The target was an FMN-binding flavin reductase domain protein from Beutenbergiaceae.

Target sequence: MRPAPEDGDAVPGSVDADAYRDAVARLAGGVAVVTARSGTGVDHAVVTTSVVSASLDPPLVLFVLHADSRVNDLVGVGRTWAVSVVTARAAPAVAWLSEPGRPGLGQLTGIAHHAGAASGAALLDAAAAWVECRTRWVRGAGDHDVVVGDVLAVHLGDGSDGALVHRLGRVLPAP

Starting minibinder sequence: MKFTDKEFYERYRGIFKTLLEKGLINAEQFLDDVAESFRFIRSEDGRRALERVLREIMASRFFR

A model of the two together, with the target as the first chain:
Amino acid sequence: MRPAPEDGDAVPGSVDADAYRDAVARLAGGVAVVTARSGTGVDHAVVTTSVVSASLDPPLVLFVLHADSRVNDLVGVGRTWAVSVVTARAAPAVAWLSEPGRPGLGQLTGIAHHAGAASGAALLDAAAAWVECRTRWVRGAGDHDVVVGDVLAVHLGDGSDGALVHRLGRVLPAP
Amino acid sequence: MKFTDKEFYERYRGIFKTLLEKGLINAEQFLDDVAESFRFIRSEDGRRALERVLREIMASRFFR
């Protein structure tokens, strides 16, 4: 006679993937754009809702990036990048930058931006704030990497615009 | 918010026509980037749109 299953017999990797995705989709996330410039001067951007303030002292920021992302090689240890905390005016740019099949070249064509002095990374003009960073460490987490960066510079916009929020597969404006 | 397939096609096409016309990329760089885009497209309609971009640009003077 085999013993009855115990409470907590959940097997890692056996959770229904669609159910997990649905649960996570209900968590409202603030939209940001992470940008990095390659060694050949090409700007890359990825839209994410995973930006978190990890520490105030020292100032550290964190985000999570799919291991297969085109940006992955550009955010390795010691590499610089930037976070644009986008406003509602960035909705068209976010829609384009969210297309998985978009070209790797010319991603920021038609999207107003300027270079950050500390990072060299593109700062999207339609943002309420910008954080320029250098990667301190990267750690794998399943099919993603957790990227933690030292904050090199912080910039604030004029403060009058709303934000973008992702929930249930949609990007919507928020105050 | 997502692009329609038409919007994706027009923007993709416009970017690469401009870059090729200005000599900022060559035919090989275009083909490499398109191949990468095919790895990430998840819809059949998006794939067809990208195939149309590829055919149109390959028929252009940049590939003769």
């Amino acid at each position: 006679m085999r013993p009855a299953p115990e409470d907590g017999d959940a097997v890692p990797g056996s959770v229904d993937a669609d159910a997990y995705r649905d649960a996570v989709a209900r968590l409202a996330g603030g939209v940001a754009v992470v940008t990095a410039r390659s060694g050949t001067g090409v700007d890359h951007a990825v839209v994410t809702t995973s930006v978190v303030s990890a520490s105030l002292d020292p100032p550290l920021v964190l985000f999570v990036l799919h291991a297969d992302s085109r940006v992955n090689d550009l955010v390795g240890v010691g590499r610089t990048w930037a976070v644009s905390v986008v406003t509602a005016r960035a909705a068209p740019a976010v829609a384009w930058l969210s297309e998985p099949g978009r070209p790797g070249l010319g991603q920021l064509t038609g999207i107003a931006h300027h270079a950050g002095a500390a990072s060299g990374a593109a700062l999207l003009d339609a943002a309420a704030a910008w954080v320029e960073c250098r990667t301190r460490w990267v750690r794998g987490a399943g099919d993603h990497d957790v990227v933690v960066g030292d904050v090199l510079a912080v910039h604030l916009g004029d403060g009058s615009d709303g934000a973008l929020v992702h929930r249930l597969g949609r990007v919507l404006p928020a105050p | 918010m997502k692009f329609t397939d038409k919007e994706f096609y027009e923007r993709y096409r416009g970017i690469f026509k401009t870059l090729l016309e200005k000599g900022l990329i060559n035919a090989e760089q275009f083909l490499d980037d398109v191949a990468e885009s095919f790895r990430f497209i998840r819809s059949e309609d998006g794939r067809r749109a990208l195939e149309r971009v590829l055919r149109e640009i390959m028929a252009s003077r940049f590939f003769r």

All structures and outcomes described here were computed, and none has been tested by experiment.

## Mutant 1: R11W+I15L

According to the prediction, R11W+I15L bound worse than the starting design. In the binder's first helix, Arg11 and Ile15 had both rested against target Trp96, with Ile15 also reaching Gly106 and Thr109. The mutant could not be placed reliably, so a poor fit of the indole or the differently branched leucine remained only a possibility.

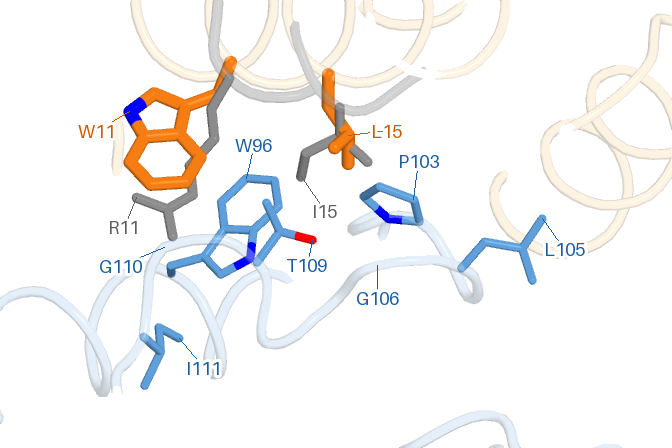
R11W+I15L near target Trp96, Gly106 and Thr109, with old side chains gray, new ones orange and target residues blue. In every panel, a dashed line is a polar contact in that particular model; the discussion ignores those that don't recur across predictions.

## Mutant 2: F3V+S37D

F3V+S37D appeared to compromise predicted binding severely. Binder Phe3 had covered target Ala95, Trp96 and Glu99, while binder Ser37 had hydrogen-bonded to the backbone of target Gly101 and Arg102. No dependable complex emerged. Losing the aromatic ring or pressing a charge against that backbone could each have been costly.

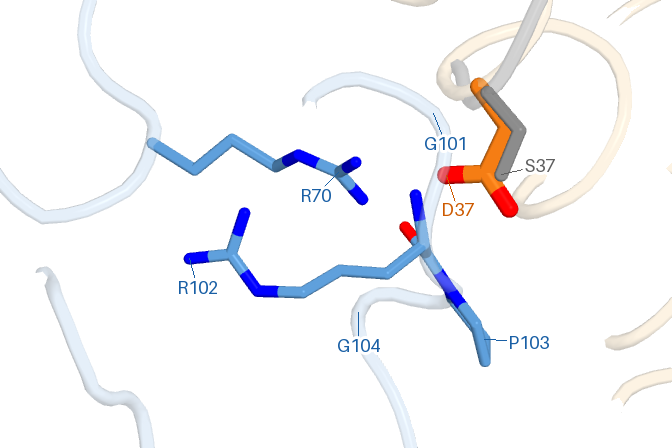
S37D, overlaid on the earlier pose, near target Gly101, Arg102 and Pro103.

## Mutant 3: M1W

The model returned essentially unaltered binding for M1W. Tryptophan lay against target Ala95 just as methionine had, and its larger surface found no further partner. The binder kept Met1.

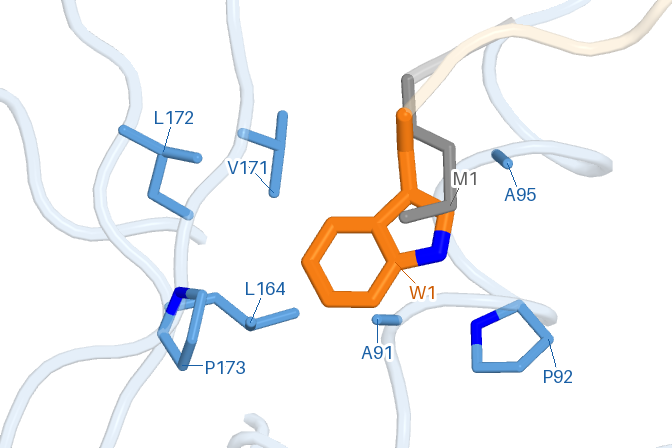
M1W near target Pro92 and Ala95.

## Mutant 4: E36I

Introduced into this binder, E36I was a neutral change for predicted binding. Glu36, in the second helix, had only grazed target Arg70. Isoleucine packed against it to no evident benefit and was not retained.

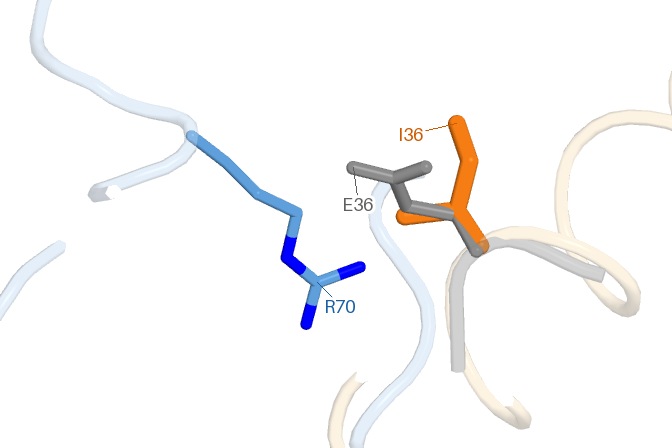
E36I beside target Arg70.

## Mutant 5: F8P+L19G

With F8P+L19G introduced, the computed affinity fell. Binder Phe8 had contacted target Trp96 and Gly101, and binder Leu19 had met target Leu105. The mutant's placement was uncertain. Both mutations removed nonpolar surface, and both proline and glycine tend to destabilize helices.

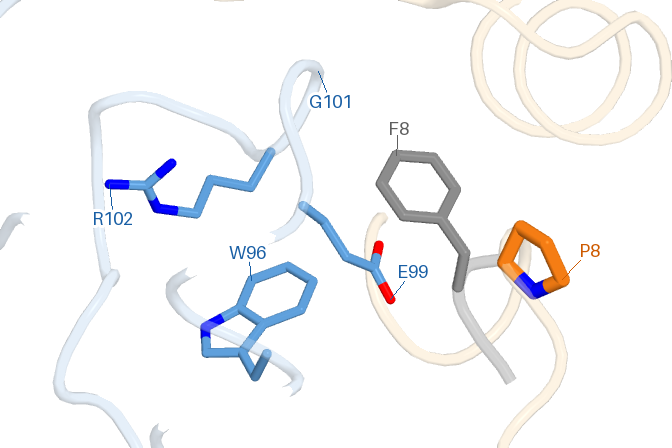
F8P near target Trp96, Glu99 and Gly101.

## Mutant 6: F3Y+R42E

F3Y+R42E was predicted to bind worse than the running best, still the starting design. One mutation added a hydroxyl to the ring lying on target Ala95 and Trp96, and the other reversed the charge of a loop residue that had brushed target Pro100. Without a trustworthy pose, the cause stayed unclear.

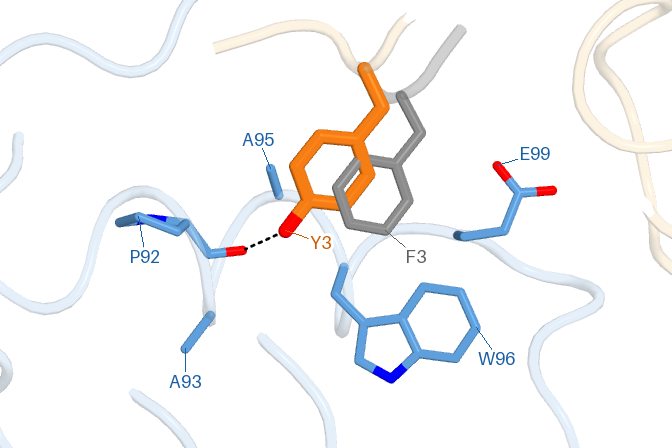
F3Y near target Ala95, Trp96 and Glu99.

## Mutant 7: R11Y+F40V

In the calculation, R11Y+F40V appeared to weaken binding greatly. The binder lost the arginine on target Trp96 and the second-helix ring spanning target Arg70 and Pro100. Valine may have been too short or tyrosine too rigid, but no reliable structure was available to decide.

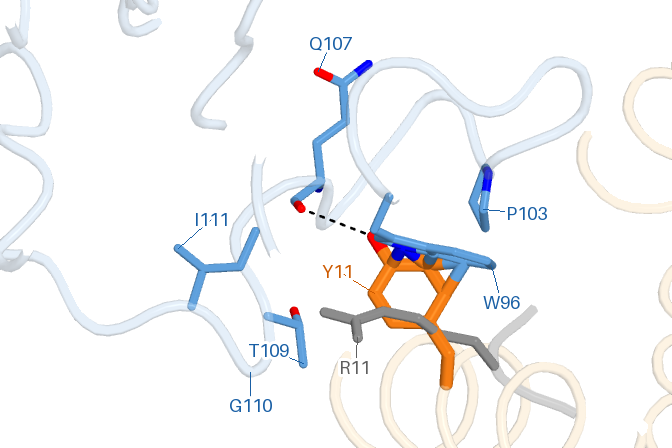
R11Y near target Trp96 and Thr109.

## Mutant 8: V34F+I41L

The model reported heavily impaired binding for V34F+I41L. Binder Val34 had made no lasting target contact, while Ile41, in a binder loop, had touched target Gly101. These sparse contacts did not explain so large a loss, and the mutant's pose was unresolved.

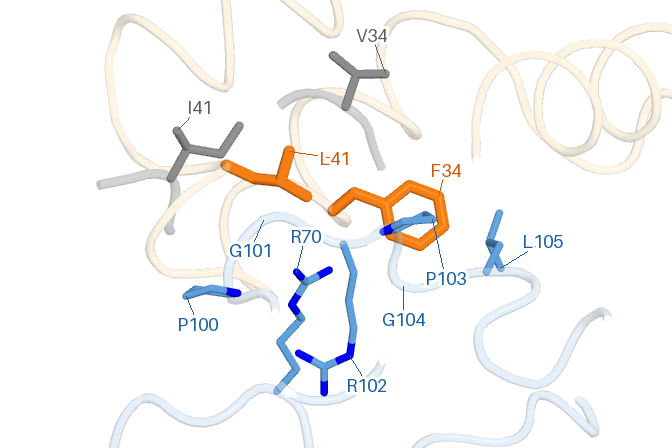
V34F+I41L, overlaid on the earlier pose, near target Pro100 through Leu105.

## Mutant 9: F8M+I15F

F8M+I15F was a setback for predicted binding. Both binder positions had contacted target Trp96, and the mutations effectively moved an aromatic ring from one to the other. The complex could not be modelled with confidence, though a gap at position 8 or crowding at 15 seemed plausible.

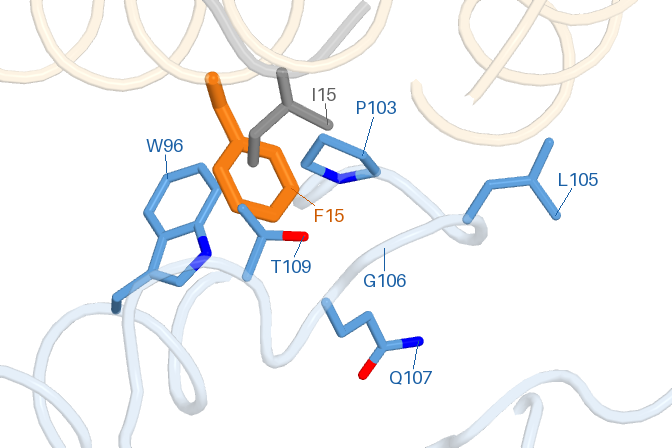
I15F near target Trp96, Pro103 and Thr109.

## Mutant 10: R11V

With R11V alone, the computed affinity fell sharply. No convincing pose remained to replace the one in which binder Arg11 lay on target Trp96. The result suggested that the indole favored a long, flexible, cationic neighbor, consistent with the losses in mutants carrying tryptophan or tyrosine here.

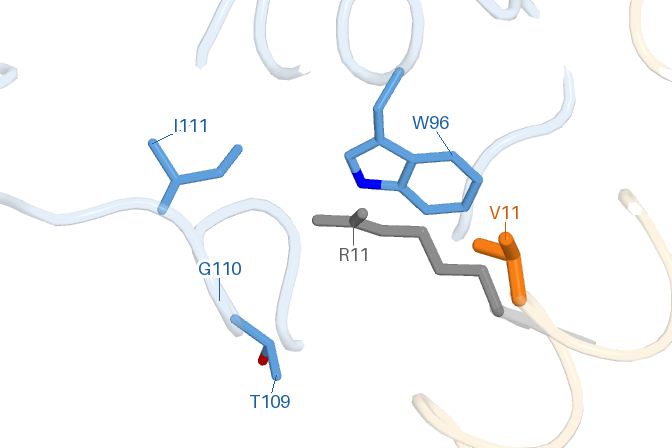
R11V, overlaid on the earlier pose, near target Trp96.

## Mutant 11: F40R

According to the prediction, F40R bound better than the starting design, and it became the running best. Arginine preserved the packing on target Arg70 and Pro100 and added a hydrogen bond to the backbone of target Asp68. Its long stem and polar tip apparently outweighed the nearby positive charge of Arg70. Binder Tyr12 and Arg42 also gained packing on target Gly101 and Pro100, respectively.

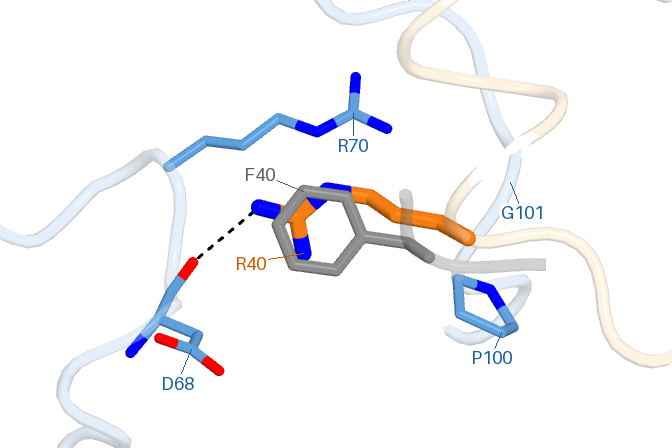
F40R near target Asp68, Arg70 and Pro100.

## Mutant 12: F16L+L19N

F16L+L19N appeared to compromise predicted binding. Binder Phe16 had leaned on target Pro103, which leucine scarcely reached. Binder Asn19 kept contact with target Leu105 and hydrogen-bonded to its backbone, but lost Leu19's contact with target Gly106. Among other shifts, binder Tyr12 lost its hydrogen bond to target Gly101. New polar contacts seemingly failed to repay the thinner cover over this target loop.

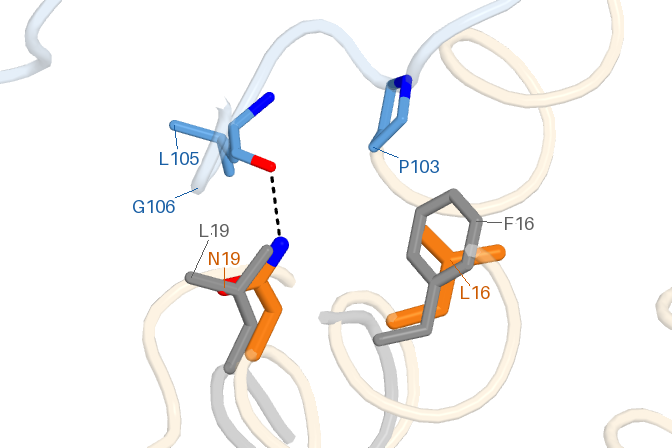
F16L+L19N near target Pro103, Leu105 and Gly106.

## Mutant 13: R11K+F16Y

The model returned improved binding for R11K+F16Y, and both mutations were carried forward. Lysine maintained a long cationic chain on target Trp96, and tyrosine maintained a ring on target Pro103. Binder Ser37 also regained a hydrogen bond to the backbone of target Arg102. Such similar contacts did not reveal which mutation helped.

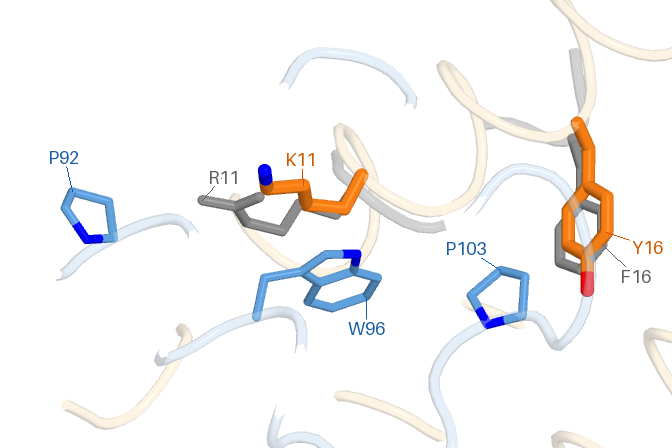
R11K+F16Y near target Trp96 and Pro103.

## Mutant 14: G14F+S37V

Introduced into the running best, G14F+S37V was an improvement for predicted binding and was retained. Binder Gly14 had lacked a steady partner, whereas phenylalanine reached target Thr109 and Gly110. Binder Val37 traded serine's hydrogen bonds for packing on target Gly101 and Pro103. Elsewhere, binder Thr18 met target Thr109, and binder Phe3 stopped packing on target Glu99. Added nonpolar contact at either mutated site could have supplied the gain.

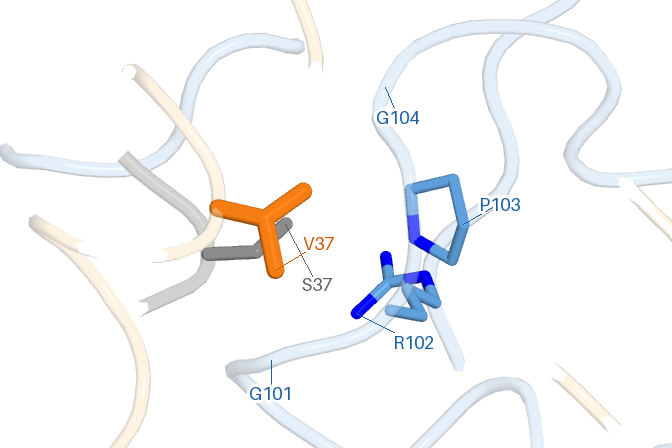
S37V near target Gly101 and Pro103.

## Mutant 15: F8Y+D33N

With F8Y+D33N introduced, the computed affinity fell. Binder Asp33 had hydrogen-bonded to the backbone of target Gly104 and Leu105, but asparagine only packed on Leu105. A carboxylate suits consecutive backbone NH groups, so its loss was the likelier cause. The decline came despite a new hydrogen bond from binder Tyr8 to target Glu99 and a salt bridge from binder Glu36 to target Arg70.

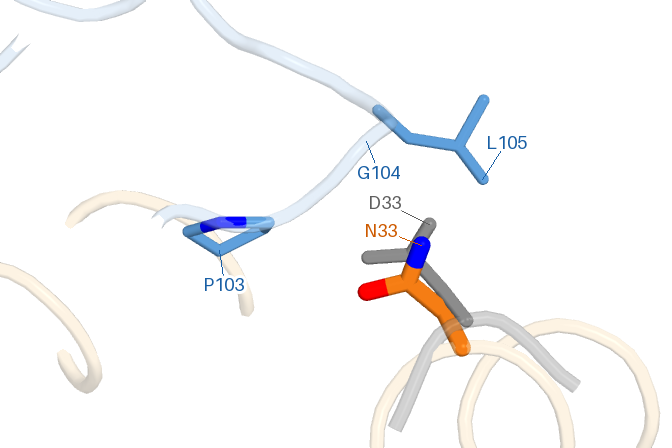
D33N near target Gly104 and Leu105.

## Mutant 16: V37S+R40Y

V37S+R40Y was predicted to bind worse than the running best. Serine recovered its bonds to the backbone of target Gly101 and Arg102 at the expense of valine's packing, while tyrosine settled on target Pro100 instead of Arg70. Both positions had returned toward their starting chemistry, and either could have been responsible.

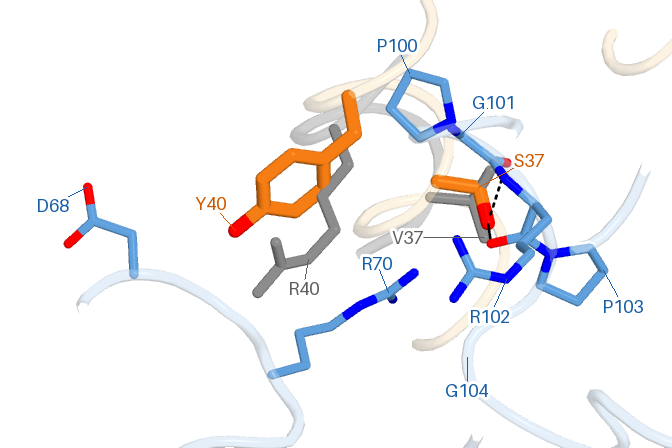
V37S+R40Y near target Arg70, Pro100, Gly101 and Arg102.

## Mutant 17: F14E+I41V

F14E+I41V appeared neutral for predicted binding and was not adopted. Glutamate kept the contact with target Thr109 but lost Gly110. Binder Val41 packed more closely on target Gly101, and binder Ile25 reached target Leu105. Either the ring at position 14 was dispensable or these gains offset its removal.

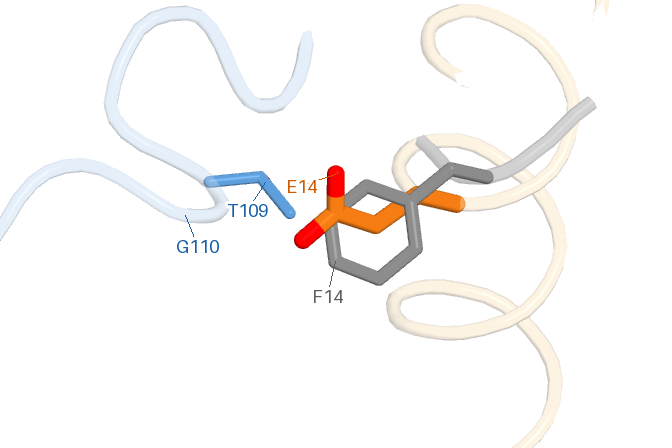
F14E near target Thr109 and Gly110.

## The resulting design

The best design overall was mutant 14, which carried R11K+G14F+F16Y+S37V+F40R. It had a confidently modelled interface and was predicted to bind far better than the start.

Final sequence: MKFTDKEFYEKYRFIYKTLLEKGLINAEQFLDDVAEVFRRIRSEDGRRALERVLREIMASRFFR

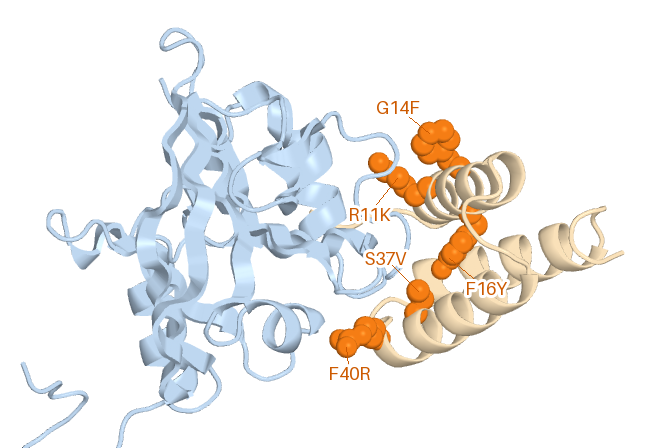
The final complex, with the target pale blue, the binder pale orange and the side chains of R11K+G14F+F16Y+S37V+F40R as orange spheres.

The predictions favored a binder that surrounded target Trp96 and covered the loop from Gly101 to Gly110. Around the indole, the binder supplied aromatic Phe3, Phe8 and Tyr12, aliphatic Ile15, and a long cationic side chain at position 11. Along the loop, it offered an aromatic ring at 16, leucine at 19, a backbone-binding aspartate at 33 and a small nonpolar valine at 37. Arginine was preferred to phenylalanine at binder position 40, although its bond to target Asp68 did not persist in the final model. Binder positions 1, 14 and 36 tolerated the alternatives tried.

The predictions argued most directly against valine at binder position 11. Less certainly, because the mutations came in pairs, they disfavored removing the binder's rings at 3, 8 and 16, reshaping Ile15, putting proline at 8 or glycine at 19, enlarging Val34, neutralizing Asp33 and placing a negative charge at 37.